Mutating a nanobody against a plant MADS-box protein

The target is a MADS-box domain-containing protein from flowering plants (Mesangiospermae), possibly a single domain of a longer chain. The site combines a lysine- and arginine-rich helical face with neighbouring β-strands that present hydrophobic and charged side chains.

Target sequence: MGRGKIEIRRIDNTTSRQVTFSKRRKGLLKKAKELAILCDAEVGLIIFSSTGKLYEFASTRFAASYHLII

The binder is a 126-residue nanobody that initially reaches the site mainly through CDR3.

Starting sequence: QVQLVESGGGSVQAGGSLRLSCAASGNTYLIAIFGWFRQAPGKEREGVAALNTRLGSTYYADSVKGRFTVSLDNAKNTVYLQMNSLKPEDTALYYCAADDWFTPDLDLDEDDYEYWGQGTQVTVSA

In silico complex, binder last:
């Protein structure tokens, strides 16, 4: 049994949306760190929440490269 | 991963001062924000202060503004909370927290912090 079909749709409840955003944001960071460490990848993440809050992550190598571009 | 250990708690009379320390160890080079939270008996945990390691910016709860100062010693991977003009209502278990997400919009939302210490007790007597 593979992963079931998950219909991706907008969450209308504000509290549920915030909880889901927090969980998904944390999971995304975990995967980004795995790419950076396991695969020696350069990874950067930029997220604006639905309320406009900015979250950033950059691996050490990406942080150095990102700084040079900006 | 990241471990946080608080120290510097104790008992003090109202009007006194204490400095809390939070030593970070492990993969500390990615830490983007630190926070201090506190929980008084029978109350919900509340945010006290936060610091952004990249910008050095800080944020304070209204109840502690002007009395508490958060600071960072990057060389020691240690964040401090200087608490002045202490009041009995500052009595609480104080927690250090940290996270790898950088956010310039510092706030005191517990959900923004992945790593937590065990806490250090501060008791302020009248």
């Amino acid at each position: 049994m593979g992963r079931g079909k998950i219909e991706i749709r907008r969450i209308d409840n504000t509290t549920s949306r915030q909880v889901t955003f927090s969980k998904r944001r944390k999971g995304l960071l975990k995967k980004a760190k795995e790419l950076a460490i396991l695969c020696d990848a350069e990874v950067g993440l930029i997220i604006f929440s639905s309320t406009g809050k900015l979250y950033e992550f950059a691996s050490t190598r990406f942080a150095a490269s990102y700084h040079l571009i900006i | 991963q990241v471990q946080l250990v608080e120290s510097g708690g104790g008992s003090v009379q109202a009007g006194g001062s204490l400095r809390l320390s939070c030593a970070a160890s492990g993969n500390t080079y990615l830490i983007a924000i630190f926070g201090w939270f506190r929980q008084a008996p029978g109350k919900e945990r509340e945010g006290v202060a936060a610091l952004n390691t990249r910008l050095g910016s800080t944020y304070y709860a209204d109840s502690v503004k002007g009395r508490f100062t958060v600071s960072l010693d990057n060389a020691k991977n240690t964040v401090y909370l200087q608490m002045n003009s202490l009041k009995p209502e500052d009595t609480a278990l104080y927690y250090c927290a940290a996270d790898d997400w950088f956010t310039p919009d510092l706030d005191l939302d517990e959900d923004d912090y992945e790593y937590w210490g065990q806490g250090t007790q501060v008791t302020v007597s009248a």

Both chains are numbered sequentially, with no antibody numbering scheme. All structures and binding effects here are model predictions, and none is an experimental finding. Each variant is built on and compared with the best design so far, called the template.

1. Y29N in CDR1 is paired with D112K in CDR3. Y29 only grazes target T60, while D112 forms salt bridges with target R25 and K53 and hydrogen-bonds to Y55. The variant is predicted to bind far worse, and the template stays. No reliable pose emerges. A lysine between two positive side chains is the obvious suspect, although its effect cannot be separated from that of Y29N.

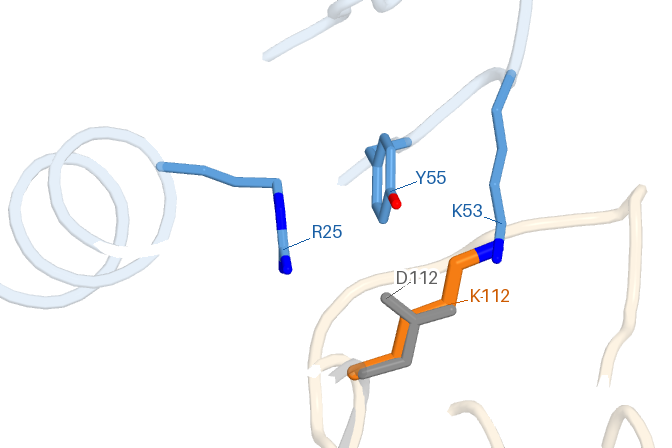
D112K, with the variant laid onto the earlier design's pose, near target R25, K53 and Y55 (old side chain gray, new one orange, target residues blue). These views use one predicted model apiece and draw its polar contacts as dashes; a bond that most other predictions lack is treated as absent in the text.

2. D111M replaces a CDR3 aspartate whose only contact is a hydrogen bond from its backbone to target K26. Predicted affinity is higher, and this variant becomes the template. The methionine packs against target V19 and S22, its backbone bonds to S22, R25 and K26, and binder D112 now also leans on target Y55. A flexible nonpolar side chain probably makes use of helix surface that the aspartate leaves uncovered.

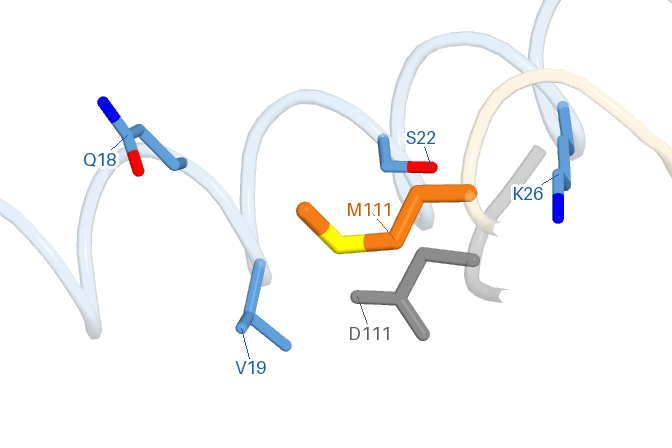
D111M with target Q18, V19, S22 and K26.

3. F102Y adds a hydroxyl to a CDR3 ring that rests on target E56, where the two backbones also share a hydrogen bond. Predicted binding is essentially unchanged, so the template keeps F102. Tyrosine makes the same contacts, and its hydroxyl apparently finds nothing useful to do.

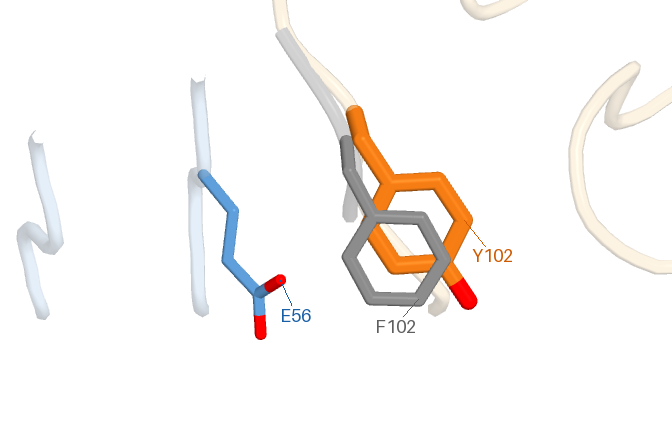
F102Y beside target E56.

4. T53L alters a CDR2 residue that has no consistent contact with the target. The predicted effect is neutral, and the mutation is not kept. Leucine makes no lasting contact either, so the added hydrophobic bulk seems to lie outside the working interface.

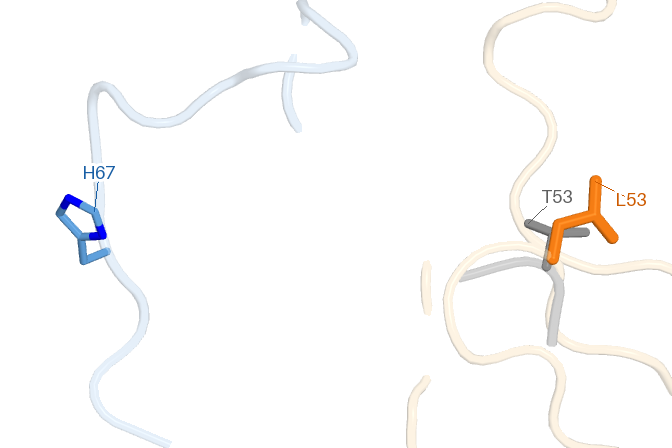
T53L with target H67.

5. T103Y puts an aromatic ring in place of a CDR3 threonine that packs against target K53 and hydrogen-bonds to the backbone of target L54. This is a far poorer predicted binder, and it is dropped. The model cannot place it with confidence, so there are no new contacts to read. The ring may be too large for a position so close to the target strand.

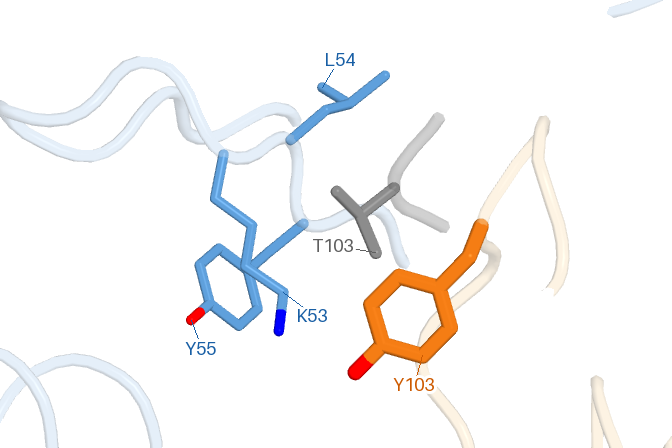
T103Y with target K53, L54 and Y55.

6. F102N exchanges the phenylalanine lying on target E56 for a small amide. The mutation is predicted to stabilize the complex and joins the template. Asparagine preserves the packing and backbone pairing and adds a side-chain hydrogen bond to E56. Nearby, binder T103 gains contact with target Y55 but loses its bond to the L54 backbone, and binder R54 loses its salt bridge to E56. An amide is a reasonable partner for a carboxylate, but these mixed changes do not establish the source of the gain.

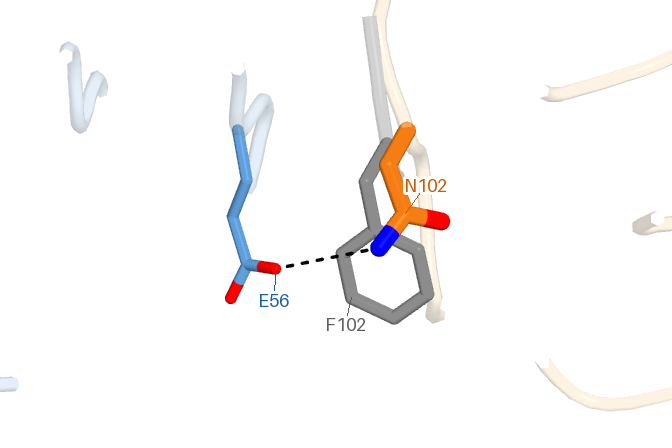
F102N beside target E56.

7. L30Y in CDR1 comes with T103I in CDR3. In the template, L30 lies against target K33 and F57, and T103 against target K53 and Y55. The pair is predicted to bind better, and both mutations are carried forward. Y30 retains the leucine's contacts, extends to target S59 and hydrogen-bonds to its backbone. I103 keeps the threonine's partners, offering a more hydrophobic surface of similar shape. Binder D100 stops packing on target K33, and M111 loses its S22 packing and its bond to R25. Either mutation, or both, could account for the improvement.

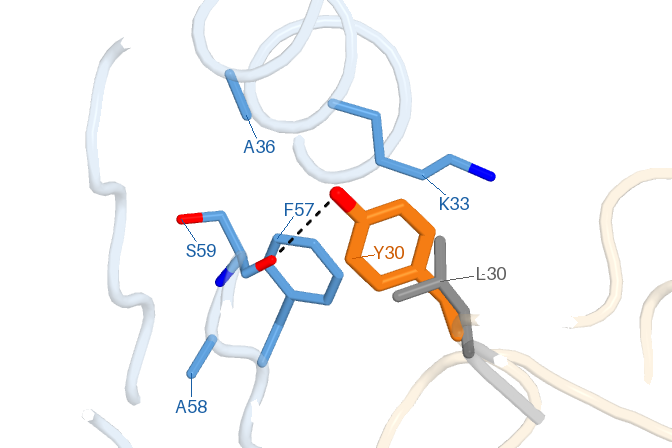
L30Y with target K33, A36, F57, A58 and S59.

8. I103L moves the branch point of the side chain that sits against target K53 and Y55. Predicted affinity is lower, and I103 stays. Leucine still reaches Y55 but lets go of K53, while binder P104 picks up target E56. Since the two side chains are isomers, shape is the likely issue: branching at the β-carbon, as in isoleucine and threonine, seems to suit this spot.

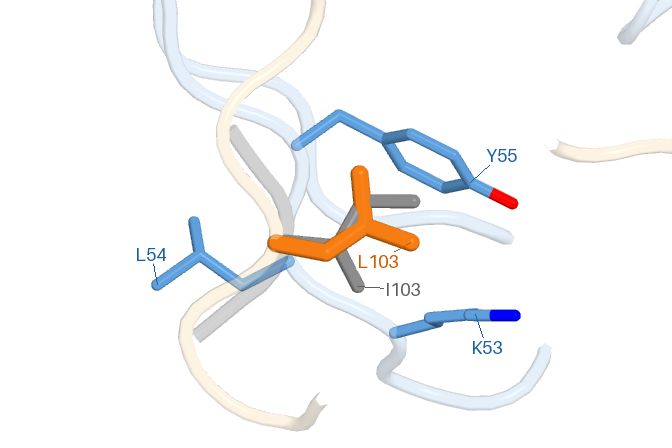
I103L with target K53, L54 and Y55.

9. D100Y replaces the CDR3 aspartate that forms a salt bridge with target K33. The predicted effect is negative, and the template is unchanged. The tyrosine packs on target L29 and K33, but the ion pair is gone and binder Y30 loses its own contact with K33. Nonpolar packing appears to be a poor trade for a complementary charge here.

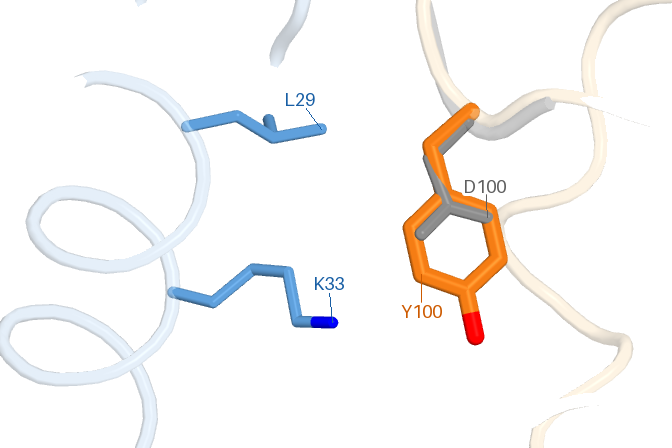
D100Y with target L29 and K33.

10. Y30V and D100H are made together. Y30 covers target K33, F57 and S59 and bonds to the S59 backbone, while D100 pairs with K33. The variant is predicted to bind worse and is set aside. V30 has no stable contact, and binder Y29 takes over the patch. H100 touches K33 and F57 without forming a salt bridge. Losing that charge pair would fit the D100Y result, though the shorter residue at 30 may also contribute.

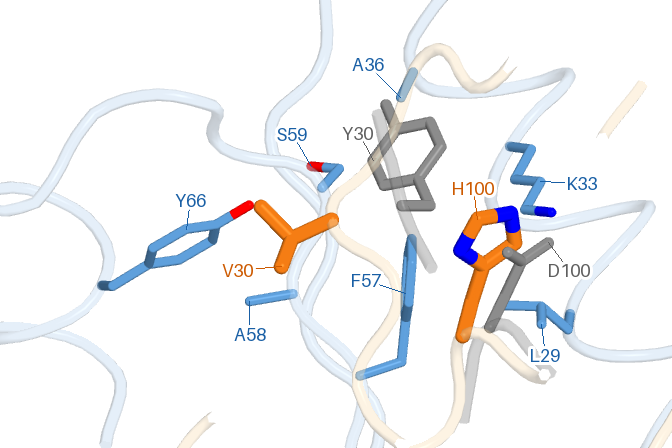
D100H and Y30V with target L29, K33, A36, F57, A58, S59 and Y66.

11. D107S and M111G shorten two CDR3 residues. D107 forms a salt bridge with target K53, and M111 rests on target V19 with its backbone bonded to S22. Together they are predicted to destabilize the complex, so neither is kept. Serine only brushes K53, and glycine hardly engages S22, R25 or K26, although binder P104 gains contact with target E56. The lost ion pair, the lost packing and a more flexible loop are all plausible causes.

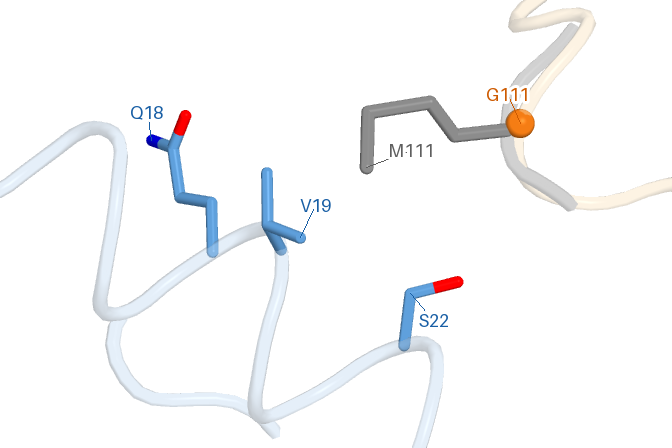
M111G with target Q18, V19 and S22.

12. Y29E introduces an acid in CDR1, where the tyrosine's backbone now hydrogen-bonds to target R61. Predicted affinity is about the same, and Y29 remains. The glutamate merely skims target T60 and forms no salt bridge with R61, while binder Y30 loses its bond to the S59 backbone. Neither lost hydrogen bond seems to matter much.

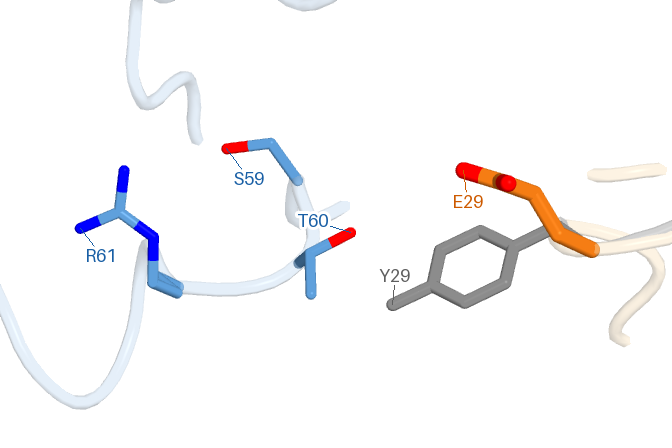
Y29E with target S59, T60 and R61.

13. W101Y is combined with Y113A, both in CDR3. W101 nestles between helix and strands, against target R25, L29, L45, I47, Y55, E56 and F57, whereas Y113 has only marginal contact with target K26. Predicted affinity is far lower, and the variant is discarded. It has no dependable pose. Tyrosine, smaller and more polar than tryptophan, probably fills this largely hydrophobic pocket poorly, but Y113 could also be supporting the loop's shape.

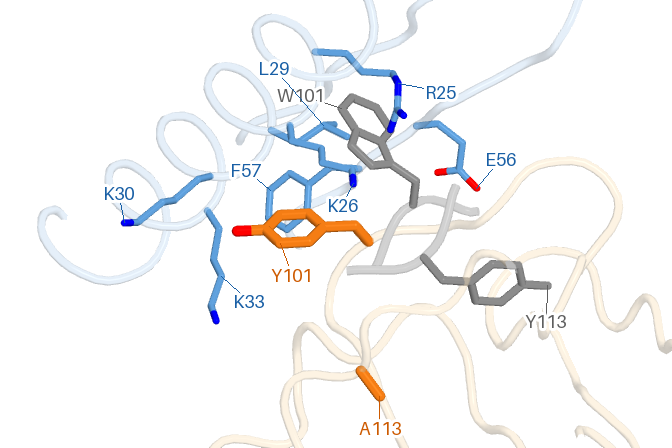
W101Y and Y113A with target R25, K26, L29, K30, K33, E56 and F57.

14. D100L and I103M change the aspartate paired with target K33 and the isoleucine lying on target K53 and Y55. The predicted effect is strongly negative, and the template stands. L100 packs on target L29 and K33, M103 keeps the isoleucine's partners, and the backbone of binder D105 gains a hydrogen bond to K53. However, the salt bridge at 100 disappears, as do binder D112's bridge to K53 and Y30's packing on K33. Weaker charge pairing is a likely explanation, with each mutation's share unresolved.

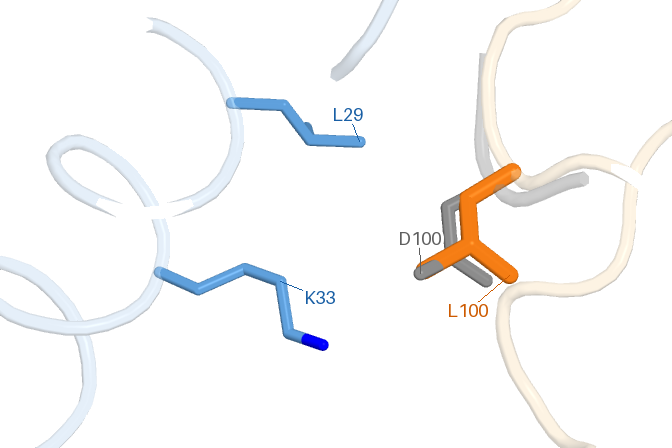
D100L with target L29 and K33.

15. I103A cuts the side chain that contacts target K53 and Y55 back to a methyl group. The result is a poorer predicted binder, so isoleucine is retained. Alanine scarcely reaches target K53 and L54 and no longer packs on Y55. With the leucine and tyrosine results, this suggests a space that needs filling but accepts only a narrow range of shapes.

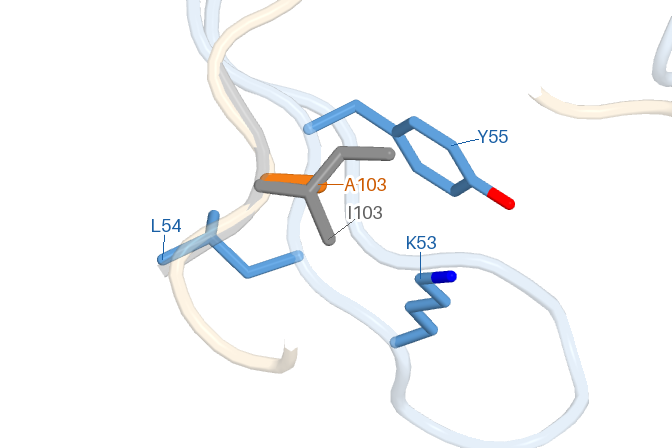
I103A with target K53, L54 and Y55.

16. N102Y replaces the asparagine that packs on target E56 and bonds to it through both side chain and backbone. There is no appreciable change in predicted binding, and N102 stays. Tyrosine keeps the packing and backbone pairing but gives up the side-chain bond. That bond therefore looks dispensable in this template, which cautions against crediting it for the earlier gain from F102N.

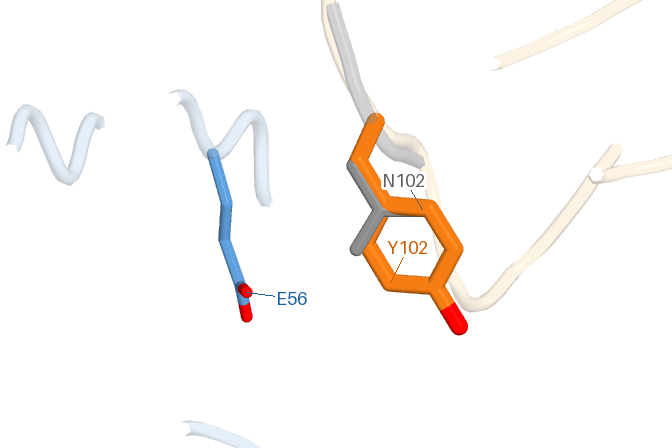
N102Y beside target E56.

17. Y30D swaps the ring that spans target K33, F57 and S59, and bonds to the S59 backbone, for a short acid. The variant is predicted to bind about as well as the template and is not adopted. D30 gives up F57 and S59 but packs on K33 and forms a salt bridge with it. Binder P104 also gains target E56, and M111 gains target Q18. The new ion pair may compensate for the missing aromatic surface.

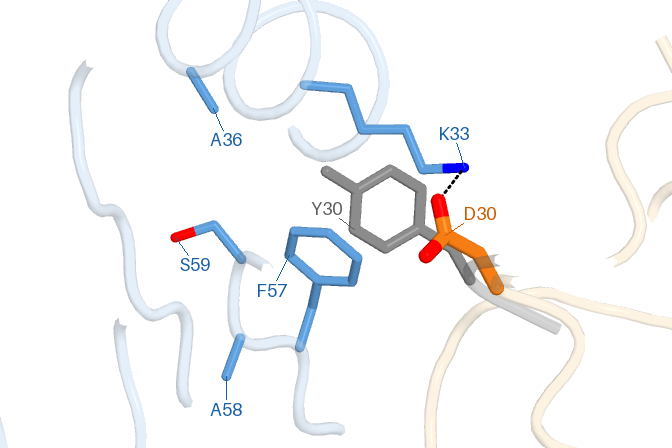
Y30D with target K33, A36, F57, A58 and S59.

18. R54Y in CDR2 accompanies P104F in CDR3. Binder R54 lies against target R61, close to a like charge, and P104 packs on target L54. The combination is predicted to bind worse, leaving the template as it is. Y54 touches target A64, F104 contacts target L54 and E56, and binder Y30 loses its bond to the S59 backbone. Removing a repulsion and adding packing would ordinarily help, so the contacts do not readily explain the result. Proline may be needed to hold the loop's conformation.

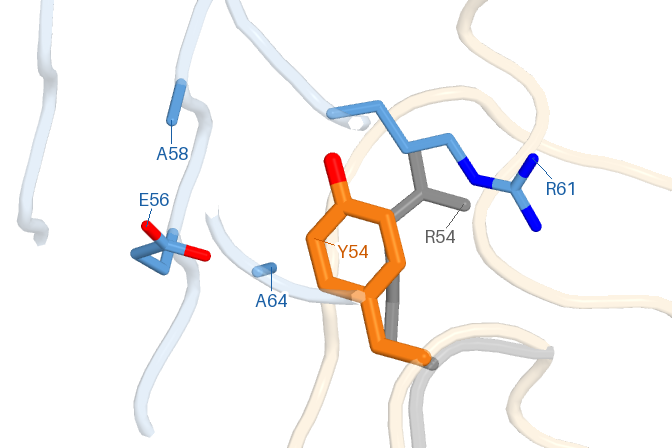
R54Y with target E56, A58, R61 and A64.

The best design overall is the template from variant 7, carrying L30Y, F102N, T103I and D111M. It is predicted to bind far better than the starting nanobody, with moderate confidence in the modelled interface.

Final sequence: QVQLVESGGGSVQAGGSLRLSCAASGNTYYIAIFGWFRQAPGKEREGVAALNTRLGSTYYADSVKGRFTVSLDNAKNTVYLQMNSLKPEDTALYYCAADDWNIPDLDLDEMDYEYWGQGTQVTVSA

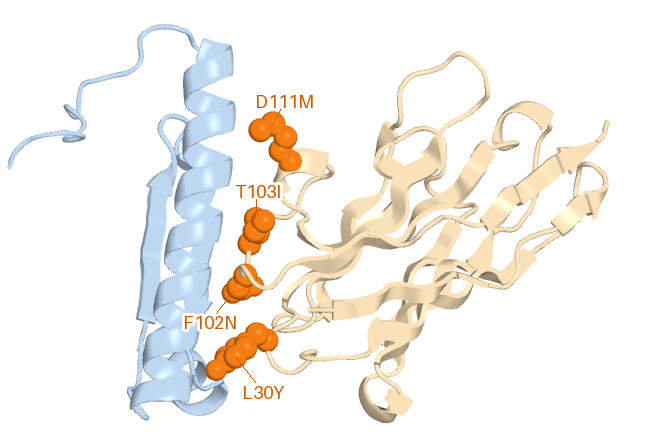
The whole final complex, with the target in pale blue, the binder in pale orange and the side chains that differ from the start as orange spheres.

For this target, the predictions favor a CDR3 that combines a hydrophobic anchor with acidic side chains. Binder W101 occupies the pocket around target L29, L45, I47, Y55 and F57. Binder D100 pairs with target K33, D107 with K53, and D112 with R25 and K53. Of these binder positions, only 100 is tested alone, so the case for the others rests on their contacts and on double mutants.

Along the target strand, the predictions favor backbone pairing between binder 102 and target E56, with asparagine or tyrosine as the side chain, followed by a medium-sized, β-branched residue at 103, preferably isoleucine. Methionine at binder 111 suits the helix near target V19. Binder position 30 can meet target K33 with either tyrosine or aspartate, while binder positions 29 and 53 are indifferent to the single mutations tried.

The changes to avoid, as far as the models indicate, are trading the acid at 100 for nonpolar bulk and putting alanine, leucine or tyrosine at 103. With less certainty, they also argue against a positive charge at 112, a smaller ring at 101, trimming 107 and 111 together, and replacing R54 and P104 together with aromatics.